Designing a nanobody against a fibronectin type-III domain

The target is a bacterial fibronectin type-III domain-containing protein.

Target sequence: MRAYNAGGNSDFSNTASATTFTPPSPPPAPSGLTATAVSASQINLTWTDNSDNEDGFRIERKKGSGGIWSQITTVGAGVTAYSNTGLSRRTTYYYRVRAYNSGGNSNYSNQATAKTL

Starting nanobody, numbered sequentially along its chain: EVQLVESGGGLVQAGGSLRLSCAASGSLSDSDKNRWYRQAPGKQRELVASIRSDGTIYYVDSVKGRFTISRDNAENTLYLQMNSLKPEDTAVYYCWDVVPGVPPGVYWGQGTQVTVSS

Here is the predicted structure of the unmutated complex.
Amino acid sequence: MRAYNAGGNSDFSNTASATTFTPPSPPPAPSGLTATAVSASQINLTWTDNSDNEDGFRIERKKGSGGIWSQITTVGAGVTAYSNTGLSRRTTYYYRVRAYNSGGNSNYSNQATAKTL
Amino acid sequence: EVQLVESGGGLVQAGGSLRLSCAASGSLSDSDKNRWYRQAPGKQRELVASIRSDGTIYYVDSVKGRFTISRDNAENTLYLQMNSLKPEDTAVYYCWDVVPGVPPGVYWGQGTQVTVSS
Repeated sequence: MRAYNAGGNSDFSNTASATTFTPPSPPPAPSGLTATAVSASQINLTWTDNSDNEDGFRIERKKGSGGIWSQITTVGAGVTAYSNTGLSRRTTYYYRVRAYNSGGNSNYSNQATAKTL
Repeated sequence: EVQLVESGGGLVQAGGSLRLSCAASGSLSDSDKNRWYRQAPGKQRELVASIRSDGTIYYVDSVKGRFTISRDNAENTLYLQMNSLKPEDTAVYYCWDVVPGVPPGVYWGQGTQVTVSS
């Protein structure tokens, strides 16, 4: 009896079927990331999507130059903008973005920075 | 706003061919990328093929050499020619469009069923 789960590599060992199990190559990295402060609490991001096989993009942020990077959200395939809200005023944030698919993550984009008003 | 309507799905025997069409209500010449996705029962939606405005084409490995993506900007239509069909190709096929902007416009069709019998 065939297994019905066709997830990633670990899933192939448990749920293999007659279909292909090769994950796609990870996408290429985004580029041209720009961060623009638009208020005391919001920074808008835009970037160039260089990928033909992404499932989406992961957005990471840190607060201040000495902060710790964390993933704050993901956005879907073909999306090249994000409005980061709820930020502290007069605060510098750094951003980086990477594309992803079931085969993994790309390298990061350039970093972008902006200081809220 | 862009509406996408797929057609050309149906029942076909293994080894057969189908041509899917996706009629767009907006101009495809404004699109950055167009894609076909598919979703088999109980599985996640997966990319099948992608075409950029500059003509760059990508296929997932499972369809290379069998499927051909194309678009006709004069007819405002995206196509997927599917040859040498296998039962594993059975799925709902979706057309997808992205139009540049801030934010970009991302659009999905309603899907067309393709069923490949042995």

All structures and outcomes here are computer predictions, and none has been measured in a laboratory.

What happens if the starting nanobody takes R to T at position 35, R to T at position 52, Y to N at position 58 and G to F at position 101?

Result: This mutant is expected to hurt binding severely, and it has no reliable predicted pose. In the starting design, the binder's R35 (CDR1) and R52 (CDR2) hydrogen-bond to the backbone of an acidic target loop and form salt bridges with its E54 and D52, respectively. The binder's Y58 (CDR2) rests against target D52 and N53, while G101 (CDR3) only grazes target T80. Short, neutral threonines probably cannot replace the arginines, though no single substitution can be blamed. The starting sequence remains the working design.

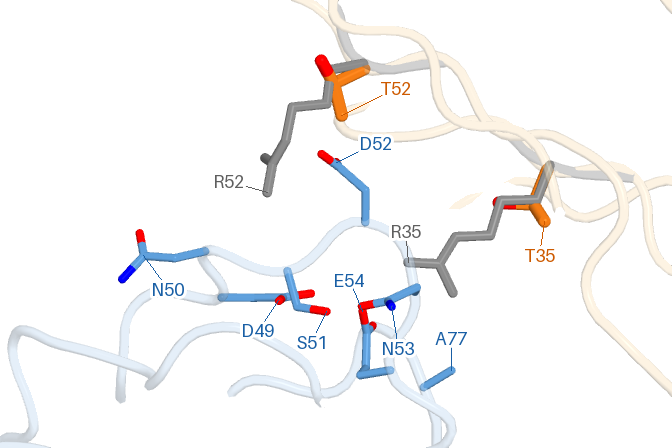
R to T at positions 35 and 52, overlaid on the earlier pose near target D49 to E54, with old side chains gray, new ones orange and target residues blue. In every panel, a dashed line is a polar contact in that particular model; the text goes by what most predictions agree on, which may be fewer bonds.

What does R to K at position 52 do on its own?

Result: The substitution is predicted to be strongly deleterious and is dropped. The binder's R52 lies against target D52, pairs with its charge and hydrogen-bonds to the backbone of target D49, N50 and S51. With lysine, no dependable pose emerges. Since lysine is also positive, the site probably needs arginine's flat guanidinium group, which can donate hydrogen bonds in several directions at once.

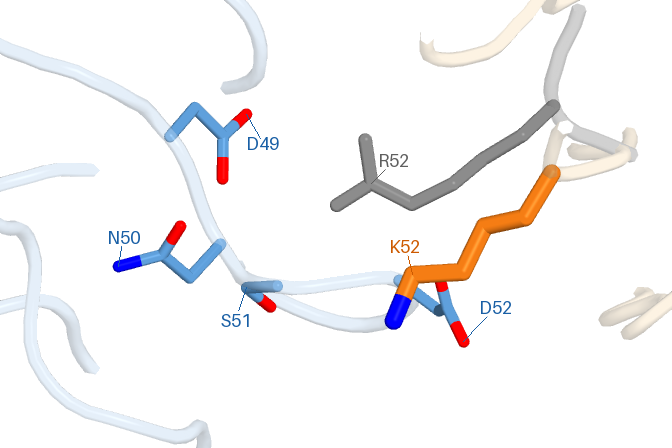
R to K at position 52, beside target D49, N50, S51 and D52.

How does the design respond to S to A at position 29, N to M at position 34, T to K at position 56 and G to A at position 101?

Result: Together they are expected to hurt, so the working design stands. The binder's CDR1 positions 29 and 34 make no lasting contact before or after. Its T56 (CDR2) and G101 brush target D52 and T80, respectively, but K56 and A101 engage nothing consistently. The binder's R52 also stops packing against target D52. These small shifts do not reveal which substitution is responsible.

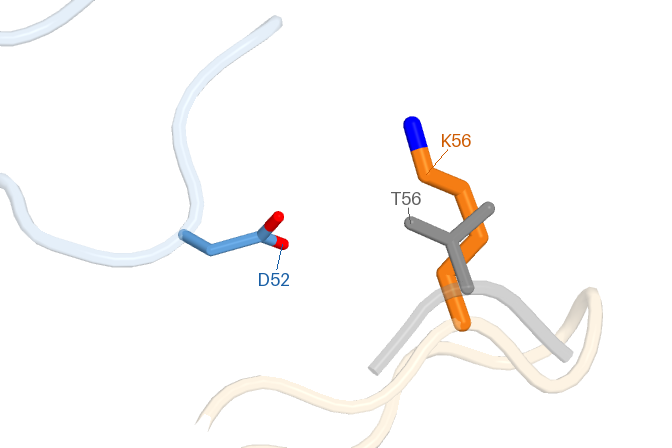
T to K at position 56, near target D52.

What follows from G to Q at position 101?

Result: The prediction is essentially neutral, and the substitution is not kept. The binder's Q101 gives up glycine's faint touch on target T80, while nearby P104 gains packing against target T80 and A81. This CDR3 position seems to have room for a larger side chain without making use of it.

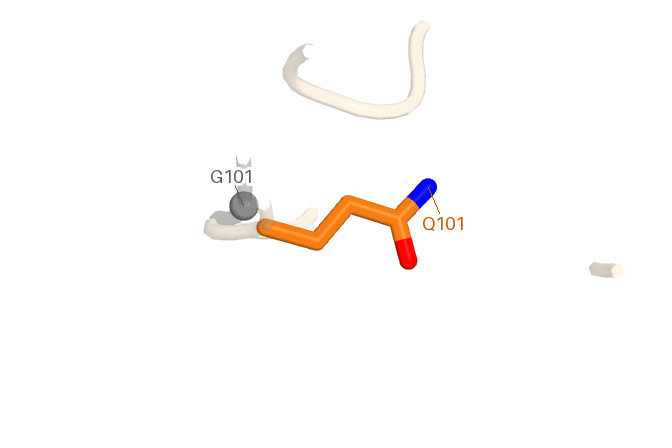
G to Q at position 101, with no target residue close enough to draw.

What about R to V at position 35, Y to N at position 58, W to D at position 96 and P to T at position 103?

Result: A large loss of binding is predicted, with no trustworthy pose, and the mutant is set aside. It removes the binder's R35 salt bridge to target E54, the Y58 ring beside target D52 and N53, and the W96 ring (CDR3) that covers target A77 and G78. The binder's P103 only skims target A81. Aspartate at 96 puts a negative charge where a broad nonpolar surface was, close to an acidic loop, which may add to the damage.

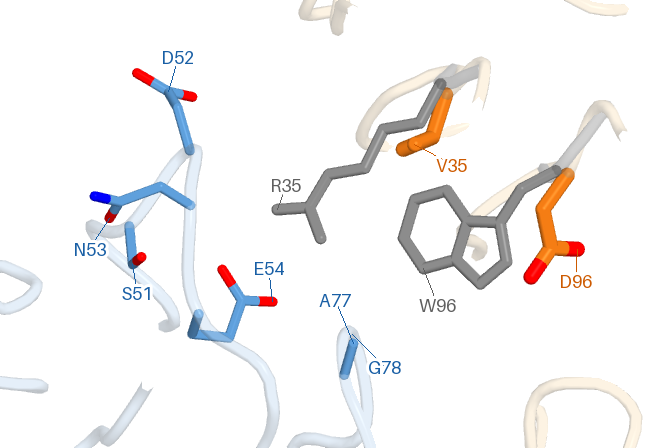
R to V at position 35 and W to D at position 96, overlaid on the earlier pose near target D52, E54, A77 and G78.

What is the effect of N to M at position 34 together with R to K at position 52?

Result: This pair is expected to hurt greatly and is not adopted. The binder's N34 has no regular target partner, whereas R52 grips the target from D49 to D52, and the mutant cannot be placed with confidence. Lysine at 52 does the same alone, so it is enough to explain the outcome.

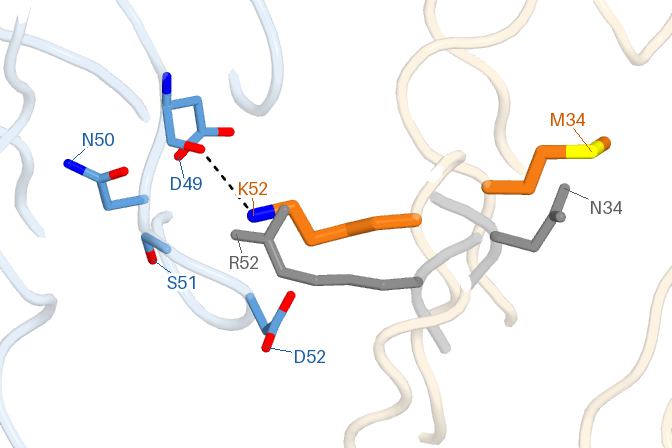
R to K at position 52 and N to M at position 34, with target D49 to D52.

How does T to R at position 56 fare?

Result: It is predicted to be beneficial, and this mutant becomes the working design. Where threonine only brushes target D52, the binder's R56 lies against it, forms a salt bridge with it and hydrogen-bonds to the backbone of target N50. The binder's R52 gives up its own packing on D52. Arginine's reach, charge and hydrogen bonding probably all matter, since the earlier lysine at 56, in a mutant with other substitutions, finds no stable partner.

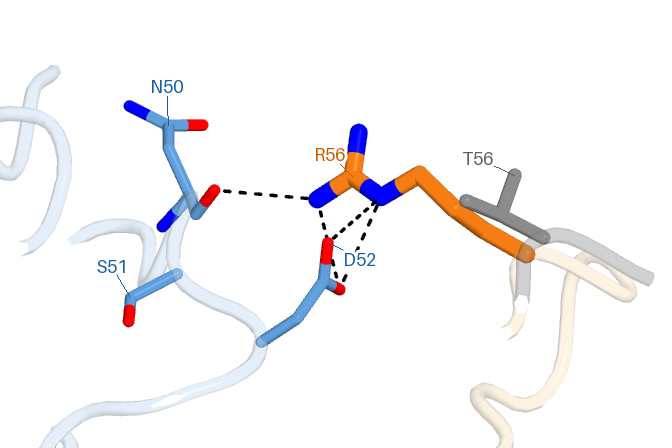
T to R at position 56, beside target N50, S51 and D52.

What comes of R to M at position 35 with Y to G at position 58?

Result: The combination is predicted to be highly deleterious, leaving no credible pose, and is discarded. Methionine is long, but it cannot reproduce the binder's R35 salt bridge to target E54 or its hydrogen bonds to the backbone of D52 and E54. Glycine removes the Y58 ring that lies on target D52 and N53. Either loss could matter, and this mutant does not separate them.

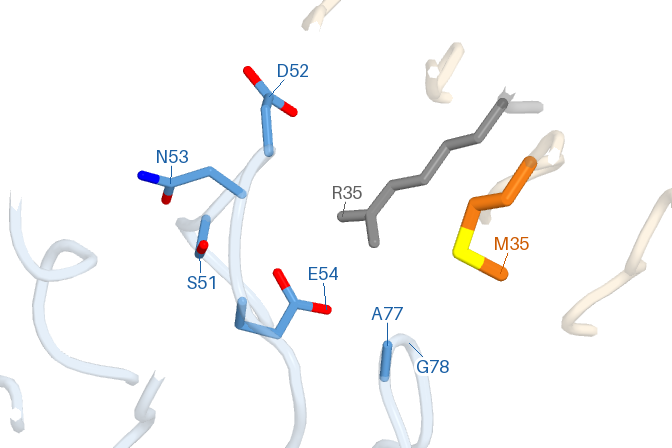
R to M at position 35, near target D52, N53 and E54.

What happens with R to S at position 52, R to Q at position 56, G to F at position 101 and P to T at position 104?

Result: Predicted binding falls sharply, so the working design is unchanged. In that design, the binder's R52 hydrogen-bonds to the backbone of target D49 and S51, and R56 holds target N50 and D52. In CDR3, G101 grazes target A81 and P104 sits on target V79. The mutant has no reliable pose. Removing both CDR2 arginines from the acidic loop is a likely cause, although the CDR3 substitutions may contribute.

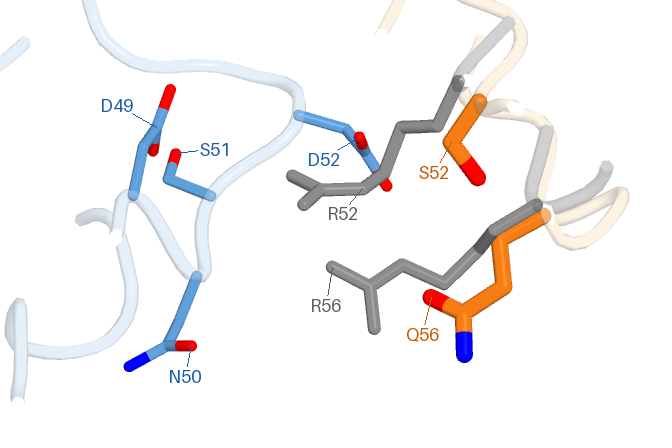
R to S at position 52 and R to Q at position 56, beside target D49 to D52.

What does R to W at position 35 do?

Result: This substitution alone is expected to hurt badly and is rejected. No dependable pose remains once the binder's R35 stops bonding to target D52 and E54. Tryptophan has no charge to pair with E54, and its rigid bulk probably fits poorly where a flexible arginine reaches the loop backbone.

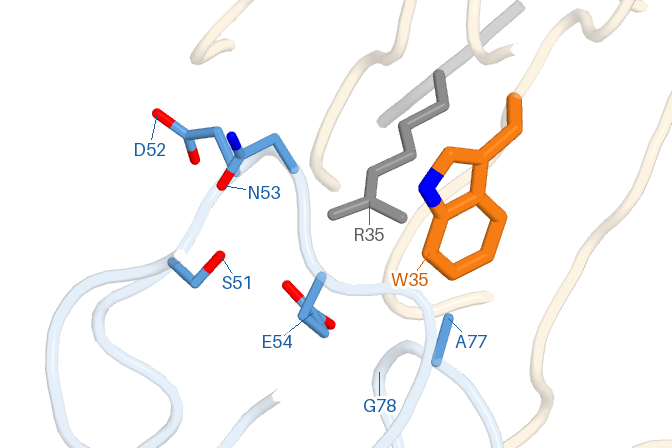
R to W at position 35, with target D52, E54, A77 and G78.

How does the design take R to N at position 52 and V to P at position 102?

Result: The mutant is predicted to be strongly deleterious and is not carried forward. The binder's N52 merely brushes target D52, where arginine bonds to the backbone of D49 and S51, and R56 loses its hydrogen bond to target N50. In CDR3, P102 lacks valine's packing against target A81. Asparagine seems too short for the job, but proline may share the blame.

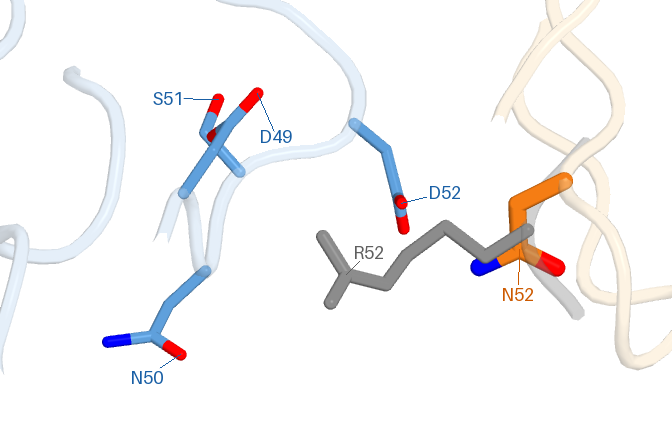
R to N at position 52, beside target D49 to D52.

What about K to Y at position 33, Y to H at position 58, V to H at position 98 and V to E at position 106?

Result: These are expected to hurt severely, with no convincing pose, and none is kept. The binder's K33 (CDR1) forms salt bridges with target D49 and E54 and a hydrogen bond to the S51 backbone, and tyrosine cannot supply that charge. The other substitutions alter the binder's Y58 on target D52 and N53, V98 (CDR3) on target G78, and V106 (CDR3), which skims target A77 and V79. Polar side chains may suit those small nonpolar neighbors of CDR3 poorly, but the effects cannot be disentangled.

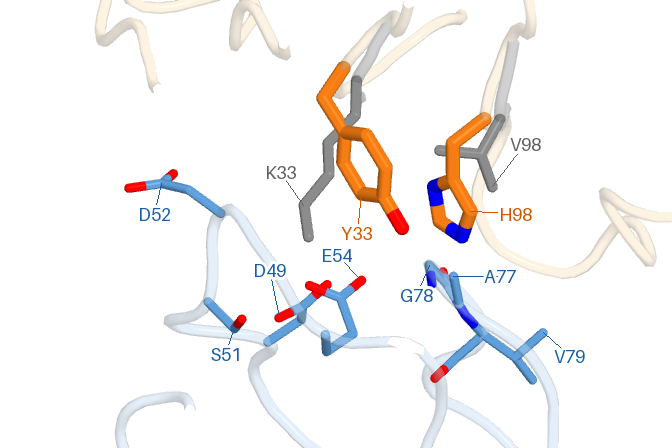
K to Y at position 33 and V to H at position 98, overlaid on the earlier pose near target D49, E54 and G78.

What follows from L to I at position 28, D to E at position 32, V to I at position 102 and P to F at position 103?

Result: The set is expected to help, and all of it enters the working design. The binder's F103 packs against target V79 and A81, where proline has no lasting contact, and the G101 backbone gains a hydrogen bond to target T80. In CDR1, I28 stays off the target like the leucine before it, and E32 now just reaches target D49. There are costs: I102 touches target A81 more lightly than valine, P104 leaves target V79, and R35 loses its hydrogen bond to the target's E54 backbone. An aromatic ring on a nonpolar patch is a plausible source of the gain, but it is not tested alone.

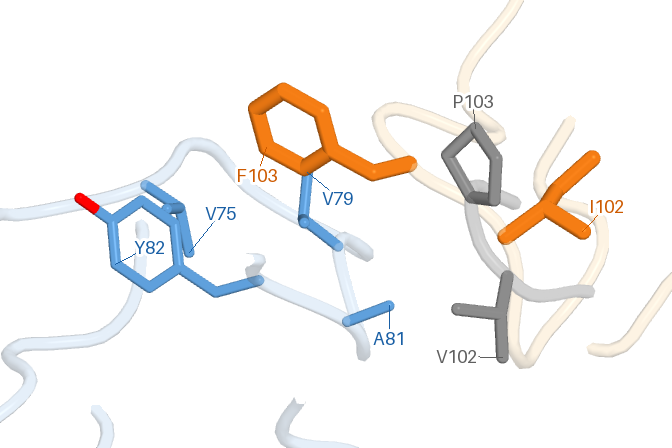
P to F at position 103 and V to I at position 102, near target V75, V79, A81 and Y82.

What is the effect of R to T at position 56, G to A at position 101, I to L at position 102 and G to K at position 105?

Result: A large deleterious effect is predicted, and the working design stays. Back at threonine, the binder's position 56 loses the hydrogen bond to target N50 and the salt bridge to D52, though R52 regains packing on D52. CDR3 loosens too: A101 lacks the backbone bond to target T80, L102 drifts from A81, and F103 leaves V79. Position 105 finds no steady partner either way. Undoing the helpful arginine probably explains part of the decline.

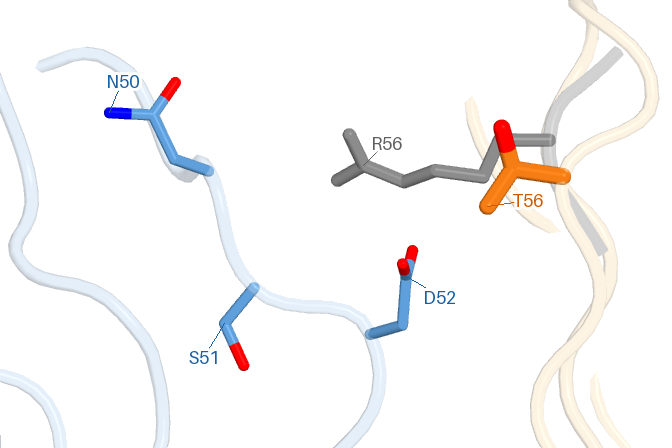
R to T at position 56, beside target N50, S51 and D52.

How do N to M at position 34 and D to S at position 54 fare?

Result: The pair is predicted to be beneficial and joins the working design. Neither binder position, 34 in CDR1 or 54 in CDR2, holds the target before or after. Elsewhere, the binder's R35 regains its bond to the target's E54 backbone, R52 gains a salt bridge with target D49, and P104 returns to target V79. Meanwhile W96 loses target G78, G101 loses T80 and F103 loses V79. The effect appears indirect. Removing a negative charge from a binder facing an acidic loop may help, but the contacts do not settle which substitution matters.

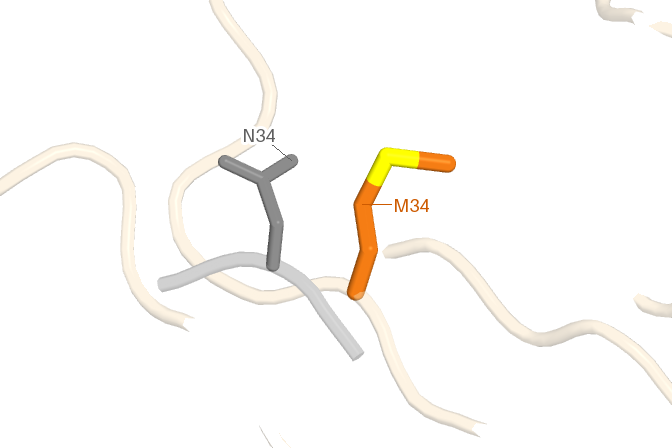
N to M at position 34, with no target residue close enough to draw.

What does R to Y at position 35 do?

Result: It is expected to hurt and is not retained. The binder's Y35 hydrogen-bonds to target E54 and the G78 backbone and lies against A77 and G78, but the salt bridge is gone and the pose shifts. The binder's S50 and W96 gain hydrogen bonds to the backbone of target D52 and A77, respectively, and V98 meets target V79. However, R56 loses target N50, W96 its packing on A77, and P104 its place on V79. The hydroxyl may explain why tyrosine keeps a pose where tryptophan does not, yet the new contacts apparently cannot replace arginine's.

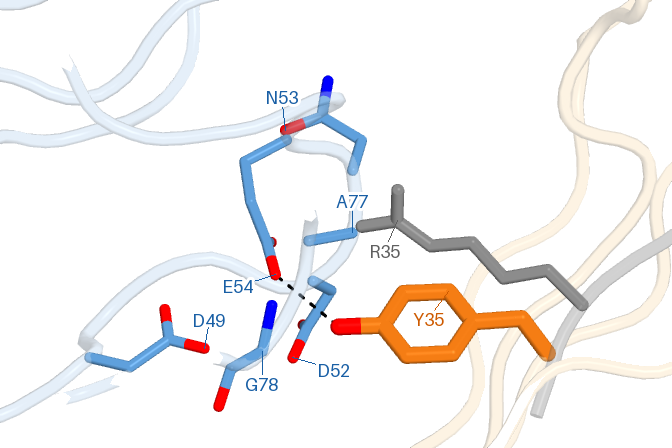
R to Y at position 35, near target D52, E54, A77 and G78.

What comes of R to H at position 52?

Result: The prediction is strongly deleterious, so the working design keeps arginine. The binder's H52 only grazes target D52, losing the salt bridges to D49 and D52 and the backbone bonds to D49 and S51. The binder's R56 settles against target D52 but lets go of N50. Histidine is shorter and mostly uncharged, and like every other replacement tried here it lacks the guanidinium group that this loop seems to require.

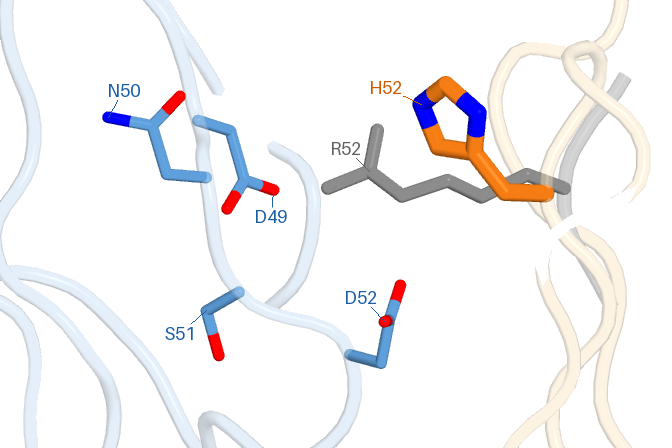
R to H at position 52, beside target D49 to D52.

The best design overall is the last working design, which is predicted to bind far better than the start and has a confidently modelled interface. It carries L to I at position 28, D to E at position 32, N to M at position 34, D to S at position 54, T to R at position 56, V to I at position 102 and P to F at position 103.

Final sequence: EVQLVESGGGLVQAGGSLRLSCAASGSISDSEKMRWYRQAPGKQRELVASIRSSGRIYYVDSVKGRFTISRDNAENTLYLQMNSLKPEDTAVYYCWDVVPGIFPGVYWGQGTQVTVSS

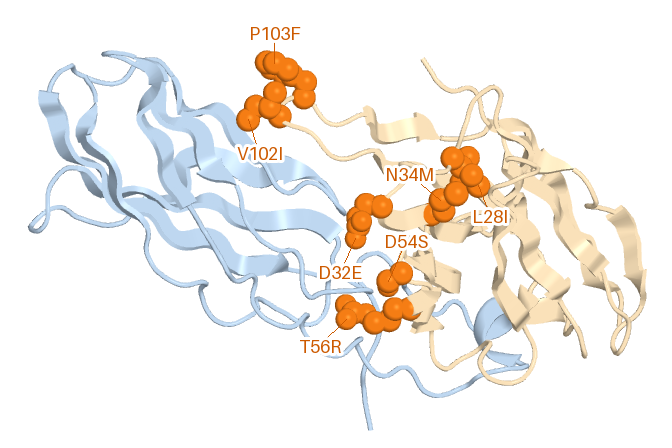
The final complex, with the target pale blue, the binder pale orange and side chains that differ from the start shown as orange spheres.

For this target, the predictions favor long, positive hydrogen-bond donors around its acidic loop from D49 to E54. The binder's K33 pairs with target D49 and E54, R35 with E54, R52 with D49 and D52, and R56 with D52, and each also bonds to the loop's backbone. Single substitutions support arginine at 35, 52 and 56, while the case for K33 rests on its contacts and a combined mutant.

Around that core, the models favor aromatic and nonpolar packing, though these positions are never tested singly. The binder's framework L47 meets target N53, and Y58 covers D52 and N53. In CDR3, W96, V98 and P104 rest on the target's loop residues A77, G78 and V79, respectively, and I102 meets N44 in a strand. Position 101 tolerates glutamine. The predictions argue against replacing the arginines with short, neutral or aromatic side chains, against treating lysine as a stand-in at 52 and, more tentatively, against stripping away the packing residues or adding negative charge at 96 or 106.